The starting design is an 88-residue minibinder, and its target is a bacterial protein annotated as containing a putative pyridoxamine 5'-phosphate oxidase domain. All structures and outcomes here are computed, with no experiment to confirm them.

Target: MSVTRGVGTMDESEVAEMFNTNKVGILCLSKKDKPYGVPLEHYFNGKNLYFAASLKHGERKINCIKNNGNACYTIYDSRREQPELISKDIRCRSVIIEGRINLAGVKEVDDKESGKVKLQILEMDIEKISNWKCPRKKCHWHDQWFVRHPDLVED

Starting binder: GDDDDDDVEAIIAKLKNYKNQSDEQLLAALEALKNIKDSSSKVTSDQLFLIRQVIQKHPSDDKEIQRKRVFILIEIAFKNGNGRFDFF

Predicted starting complex, target first:
Amino acid sequence: MSVTRGVGTMDESEVAEMFNTNKVGILCLSKKDKPYGVPLEHYFNGKNLYFAASLKHGERKINCIKNNGNACYTIYDSRREQPELISKDIRCRSVIIEGRINLAGVKEVDDKESGKVKLQILEMDIEKISNWKCPRKKCHWHDQWFVRHPDLVED
Amino acid sequence: GDDDDDDVEAIIAKLKNYKNQSDEQLLAALEALKNIKDSSSKVTSDQLFLIRQVIQKHPSDDKEIQRKRVFILIEIAFKNGNGRFDFF
């Protein structure tokens, strides 16, 4: 990672690895102060984030970006949503990327299921990385929750 | 066919050796992988993960090379069935 202005408990290599293991995040855009958040997959080349938007259905994303290039992208892991992270020794964690996003051209690809489709490629220049990783070595929340709420345990 | 599996593996081996490759050699390897006929069914998910790591860990100072590498990754991912449109 060539640029980092982030704060948090993960180093640059942990953040970069999270972009390989987590394929979907929330891209936050705006137009005239109205926010628009959309889940999508990212592609990271070590310096920039890239996204592939359907040209047919991505019109609002495109309109937001044309209005202003300010963007935020976030990924996270939650053991509450994915208990298997406990056995993988992956803590709850999150990354927030802030920067500028632009339209980086239209690309025609051969999608395995849909055939030829046209994608609007989005390119995000990273200005700031914020991150968090849970400081607990073991996750006691899951066990403590059931201890506190035994009447809510389901088979 | 089955010969394409051998071609994919040869290119993957070159990508694993990325530290001994120039920016242009890595881009050429990625373009060769993209151009293998029926390569979409031959590139495994583990191989795609390796390609992501190579691109991420050894960035080029040339922004156009960086873009081209990612565009090839996106093309391969969609061709392989591992690409997603936005969810909305």

The binder sits on the target through its third and fourth helices and its tail. Helix 3 reaches target residues A16, N20 and Y43 to N45, and the loop after it meets the target's K47. Helix 4 lies across strands bearing the target's Y50, I121 and L119, with binder F71 and F78 providing aromatic packing. The tail runs past the target's P39 to E41. Each round mutates the best design so far, called the parent sequence.

Round 1 combines R67A and K79R, giving a poorer predicted binder. On helix 4, R67 packs against the target's Y50 and forms a salt bridge with its E123, whereas alanine only grazes Y50. R79 keeps the backbone hydrogen bond to target D110, but binder E75 loses its salt bridge to target K107. The cost cannot be assigned to either mutation alone.

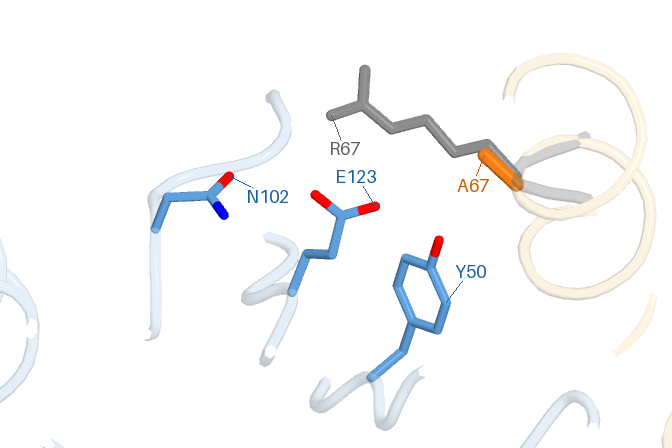
R67A near target Y50, N102 and E123, with the old side chain gray, the new one orange and the target's residues blue. Here and below, any dashes link polar atoms that lie close in one sampled model; a bond that most other predictions lack is treated as absent in the text.

With V70L and E75M in round 2, the design is much less likely to bind, by the model. Leucine keeps valine's contacts with target N45 and Y50 and adds Y43. Methionine gives up the salt bridge to target K107 and rests on V109. Extra bulk at position 70 may hold helix 4 awkwardly, or the lost charge pair may matter. The parent sequence stays.

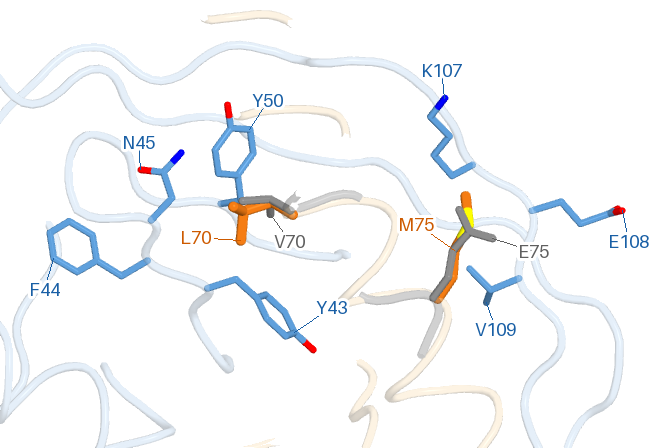
V70L and E75M with target Y43, N45, Y50, K107 and V109.

Round 3 brings F85H and D86S to the tail, and the result is a better predicted binder. F85 lay against target S54 and L119, while histidine settles among V24, P39, L40 and E41, hydrogen-bonding to E41 through both backbone and side chain. Position 86 trades packing on target L40 and a salt bridge with K61 for hydrogen bonds to the backbones of A52 and S54. A small polar residue like serine can approach a strand closely, so the gain plausibly comes from a reseated tail. Both mutations enter the parent sequence.

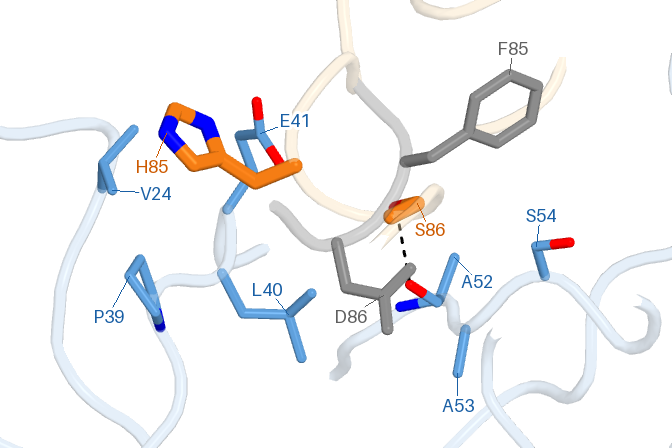
F85H and D86S among target V24, P39 to E41 and A52 to S54.

Round 4 tries E75A, K79L, G83N and R84A, which leave the design less likely to bind, by the model. A75 cannot pair with target K107, and A84 loses arginine's salt bridge to target D111 and backbone hydrogen bond to E41. L79 packs on target D110 and bonds to its backbone, while N83, like the glycine before it, only brushes the surface. The lost charge pairs are a reasonable suspect, and the mutations are dropped.

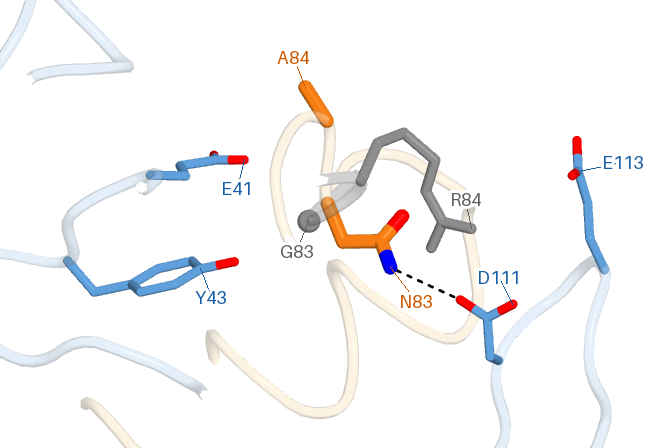
R84A and G83N beside target E41, Y43, D111 and E113.

Q66F and E75D, in round 5, make for about as good a predicted binder as the parent sequence. The shorter aspartate still pairs with target K107. At position 66, a hydrogen bond to the backbone of target N45 gives way to ring packing across Y43 to N45, N48 and Y50. The binder shifts, and helix 3 gains target K23 while losing contacts with A16, N20 and N45. Gains and losses seem to cancel, and neither mutation is kept.

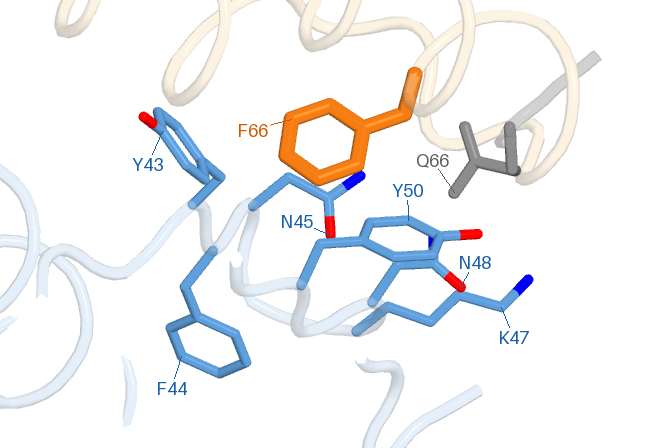
Q66F against target Y43 to N45, K47, N48 and Y50.

Round 6 pairs R52N with S60A and yields a poorer predicted binder. On helix 3, R52 only skims the target around N20 and K23, and asparagine reaches even less. A60 loses the loop's backbone hydrogen bond to target K47. Binder D61 also lets go of K47, and binder Q56 of target A16, though Q53 gains a bond to target N20. This loosening may explain why the parent sequence stays ahead.

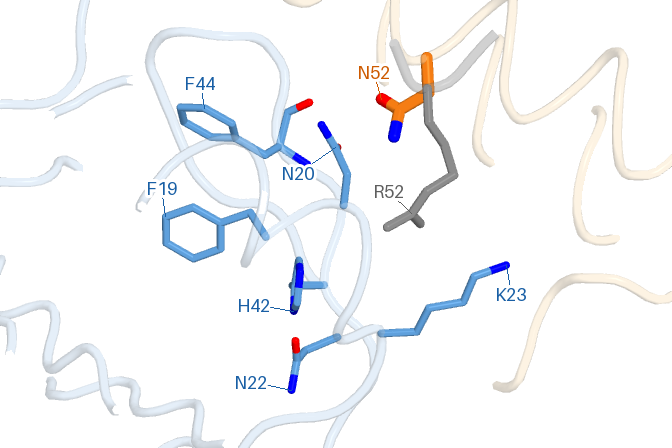
R52N facing target F19, N20, N22, K23, H42 and F44.

In round 7, R52F and Q66E make binding far less likely, by the model. F52 packs on target Y43, and E66 hydrogen-bonds to N45 in place of glutamine's bond to that residue's backbone. Meanwhile binder L73 loses target Y43, Q56 moves from target A16 to F44 and N45, and R84 loses its bond to target E41. The new ring may disturb its neighbors, although E66 could share the responsibility. Both are discarded.

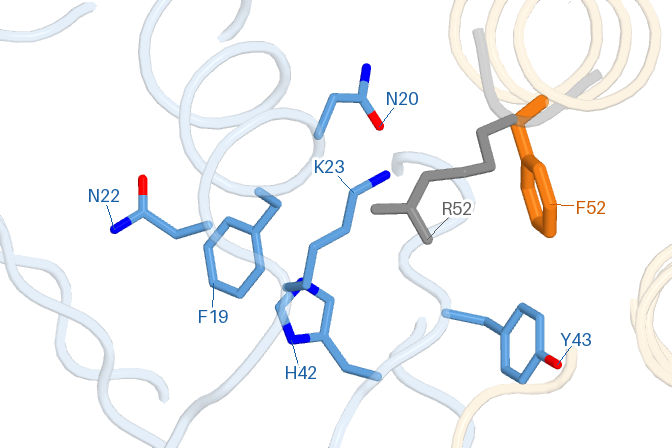
R52F near target F19, N20, N22, K23, H42 and Y43.

Round 8 introduces K42S, R67E, H85F and F88H, with no real change in how likely the design is to bind, by the model. Binder position 42 stays off the interface. E67 puts a negative charge near target E123, so the arginine's salt bridge looks dispensable. F85 keeps histidine's packing and backbone bond to target E41, suggesting that the side-chain bond is optional too. H88 holds target V38 and K61 but loses P39. The parent sequence is retained.

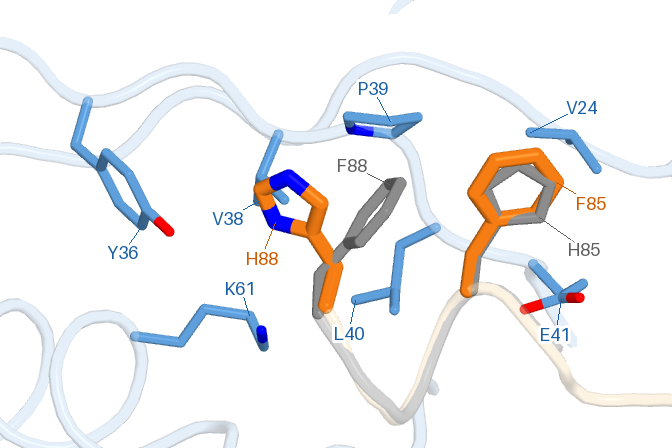
H85F and F88H with target V24, Y36, V38 to E41 and K61.

D61S and F87I follow in round 9, producing a poorer predicted binder. Serine cannot maintain the salt bridge with target K47. F87 packs on target S54, H57, D111 and V117, but isoleucine ends up on P39 and L40, and binder R84 and F88 lose their backbone bonds to the target. The aromatic ring may help keep the tail in place, and it stays in the parent sequence.

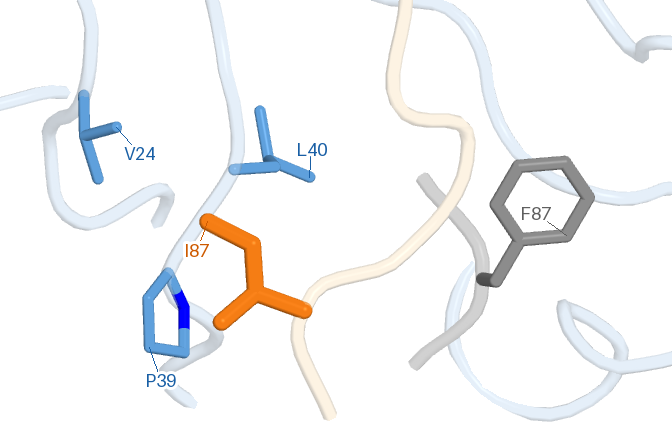
F87I near target V24, P39 and L40, with the old binder laid onto the new pose.

Round 10 tests K42M, D61M, F78V and F88L, and the design becomes a much poorer predicted binder. F78 packs on target A52, V109, D111 and L119 and makes a backbone hydrogen bond with K112. The smaller valine loses both A52 and that bond. M61 abandons target K47, and L88 gives up the ring's packing and the backbone bond to target K61. M42 picks up target K112, apparently too little to offset losses at several sites, and the set is dropped.

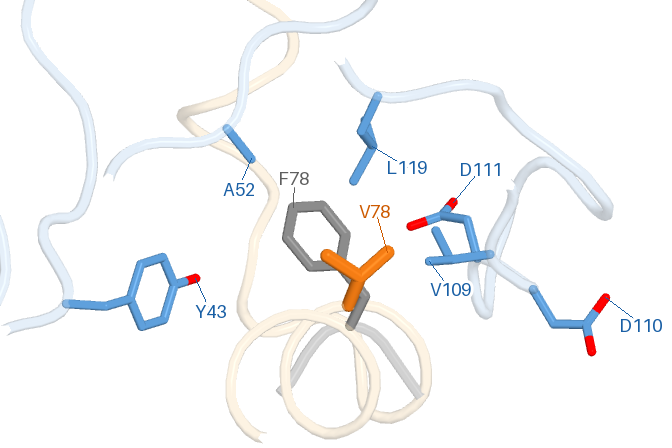
F78V with target Y43, A52, V109 to D111 and L119.

After K63E, F78E, R84Y and F88P in round 11, binding is far less likely, by the model. E78 keeps only target V109 and L119, placing a charge against hydrophobic side chains, which is probably costly. Y84 exchanges the salt bridge with target D111 for packing on V24 and P39 to E41. P88 loses the ring's packing but makes backbone bonds to target Y36 and K61. E63, previously a lysine barely reaching target E123, pairs with K47 as binder residues 59 to 61 release it. None is carried forward.

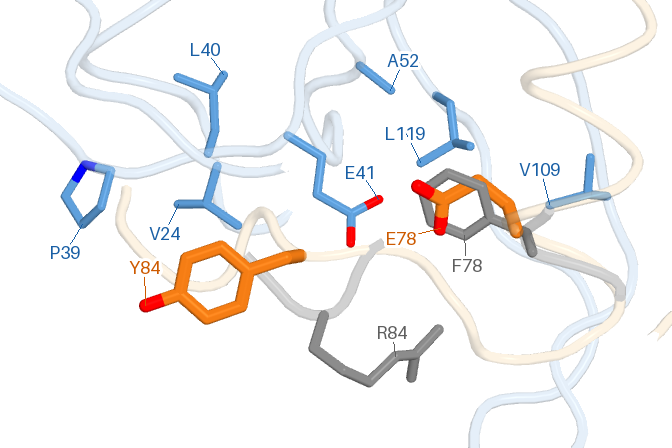
F78E and R84Y with target V24, P39 to E41, A52, V109 and L119.

Round 12, with R67M and F71Y, gives neither a better nor a poorer predicted binder. Methionine loses the salt bridge to target E123 and has little contact with Y50. Tyrosine preserves the packing on target I121, adds K107 and hydrogen-bonds to the backbone of A104. There appears to be room for a hydroxyl, but the parent sequence stands.

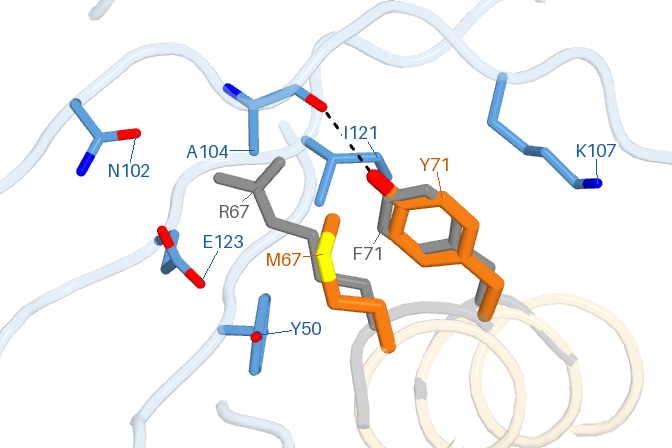
F71Y and R67M near target Y50, A104, K107, I121 and E123.

Round 13 combines I55V, Q66L, R67K and V70A, and this design is more likely to bind, by the model. V55 keeps the packing on target N45. L66 bonds to N45 through its own backbone and packs on target K47, which binder residues 59 to 61 release. K67 and A70 both stay on target Y50, giving up E123 and N45 respectively. Elsewhere, binder R52 bonds to the backbone of target N22, I74 gains target I121 and A77 gains target Y43. Smaller side chains may let the helices settle closer, which would also fit the result with L70. No single mutation can be credited, and all four join the parent sequence.

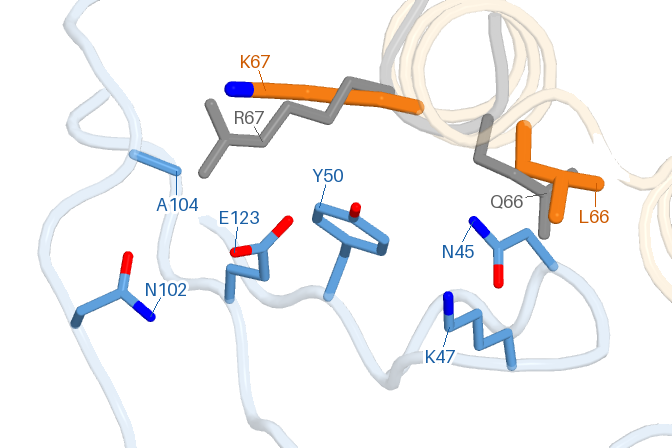
R67K and Q66L beside target N45, K47, Y50 and E123.

In round 14, V55Y and L66S leave the design about equally likely to bind, by the model. Tyrosine extends the packing from target N45 to Y43 and F44 and bonds to the backbones of Y43 and N48. Serine leaves target N45 and K47 for a hydrogen bond to N48. Binder D61 and K63 gain salt bridges, but F49 and R52 lose contacts around target F19 and N20. It looks like an even trade, and the parent sequence is unchanged.

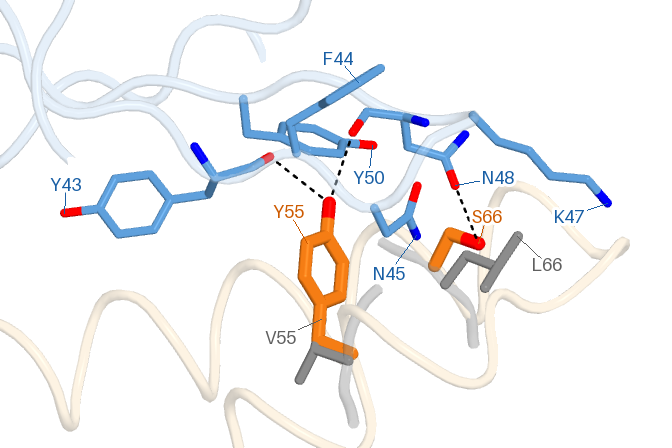
V55Y and L66S with target Y43 to N45, K47, N48 and Y50.

Round 15 makes Q53H and F78Q, resulting in a far poorer predicted binder. Histidine weakens the contact of Q53 with target N20. Q78 still packs on target V109, D111 and L119 and adds a hydrogen bond to D111, but it loses A52 and the backbone bond with K112. Binder H85 also loses its bonds to target E41. Every replacement of F78 has lost A52 and K112 and fared badly, so the ring probably matters, although it was never mutated alone.

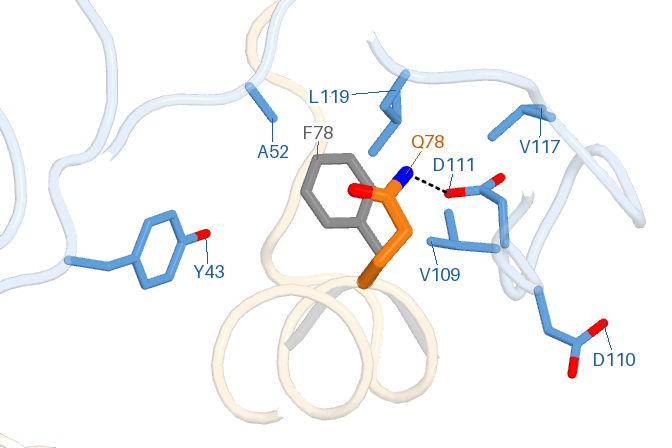
F78Q among target Y43, A52, V109 to D111, V117 and L119.

The best design is the one from round 13, carrying I55V, Q66L, R67K, V70A, F85H and D86S. It is a far better predicted binder than the starting design, and its interface is modelled with confidence.

Final binder: GDDDDDDVEAIIAKLKNYKNQSDEQLLAALEALKNIKDSSSKVTSDQLFLIRQVVQKHPSDDKEILKKRAFILIEIAFKNGNGRHSFF

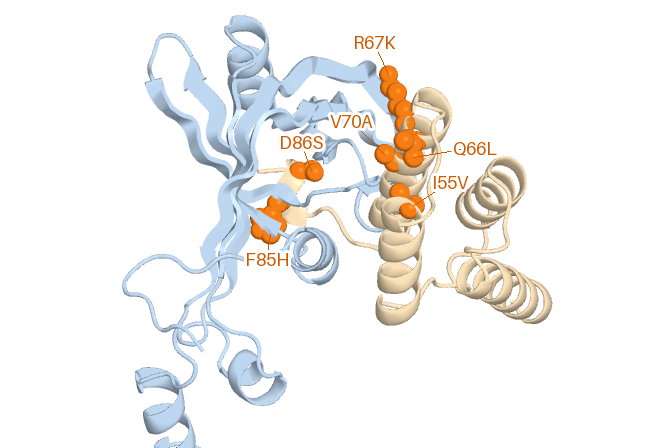
The final complex, with the target pale blue, the binder pale orange and side chains that differ from the start as orange spheres.

Against this target, the predictions favor a hydrophobic face on binder helix 4: phenylalanine at 78 against target A52, V109 and L119, an aromatic at 71 over target I121, and a small residue at 70 beside target Y50. They favor a tail that hydrogen-bonds along the target's strands, with a ring at 85, serine at 86 and phenylalanine at 87, while R84 pairs with target D111 and E113. On helix 3, R52 and Q56 supply hydrogen bonds to the target's backbone between A16 and N22, and an acidic residue at 75 on helix 4 suits target K107. Binder positions 55, 66 and 67 look more tolerant.

The changes to avoid, with the caveat that each was tested alongside others, are a smaller or polar residue at 78, added bulk at 70, and the loss of R52, R84, F87 or the negative charge at 75.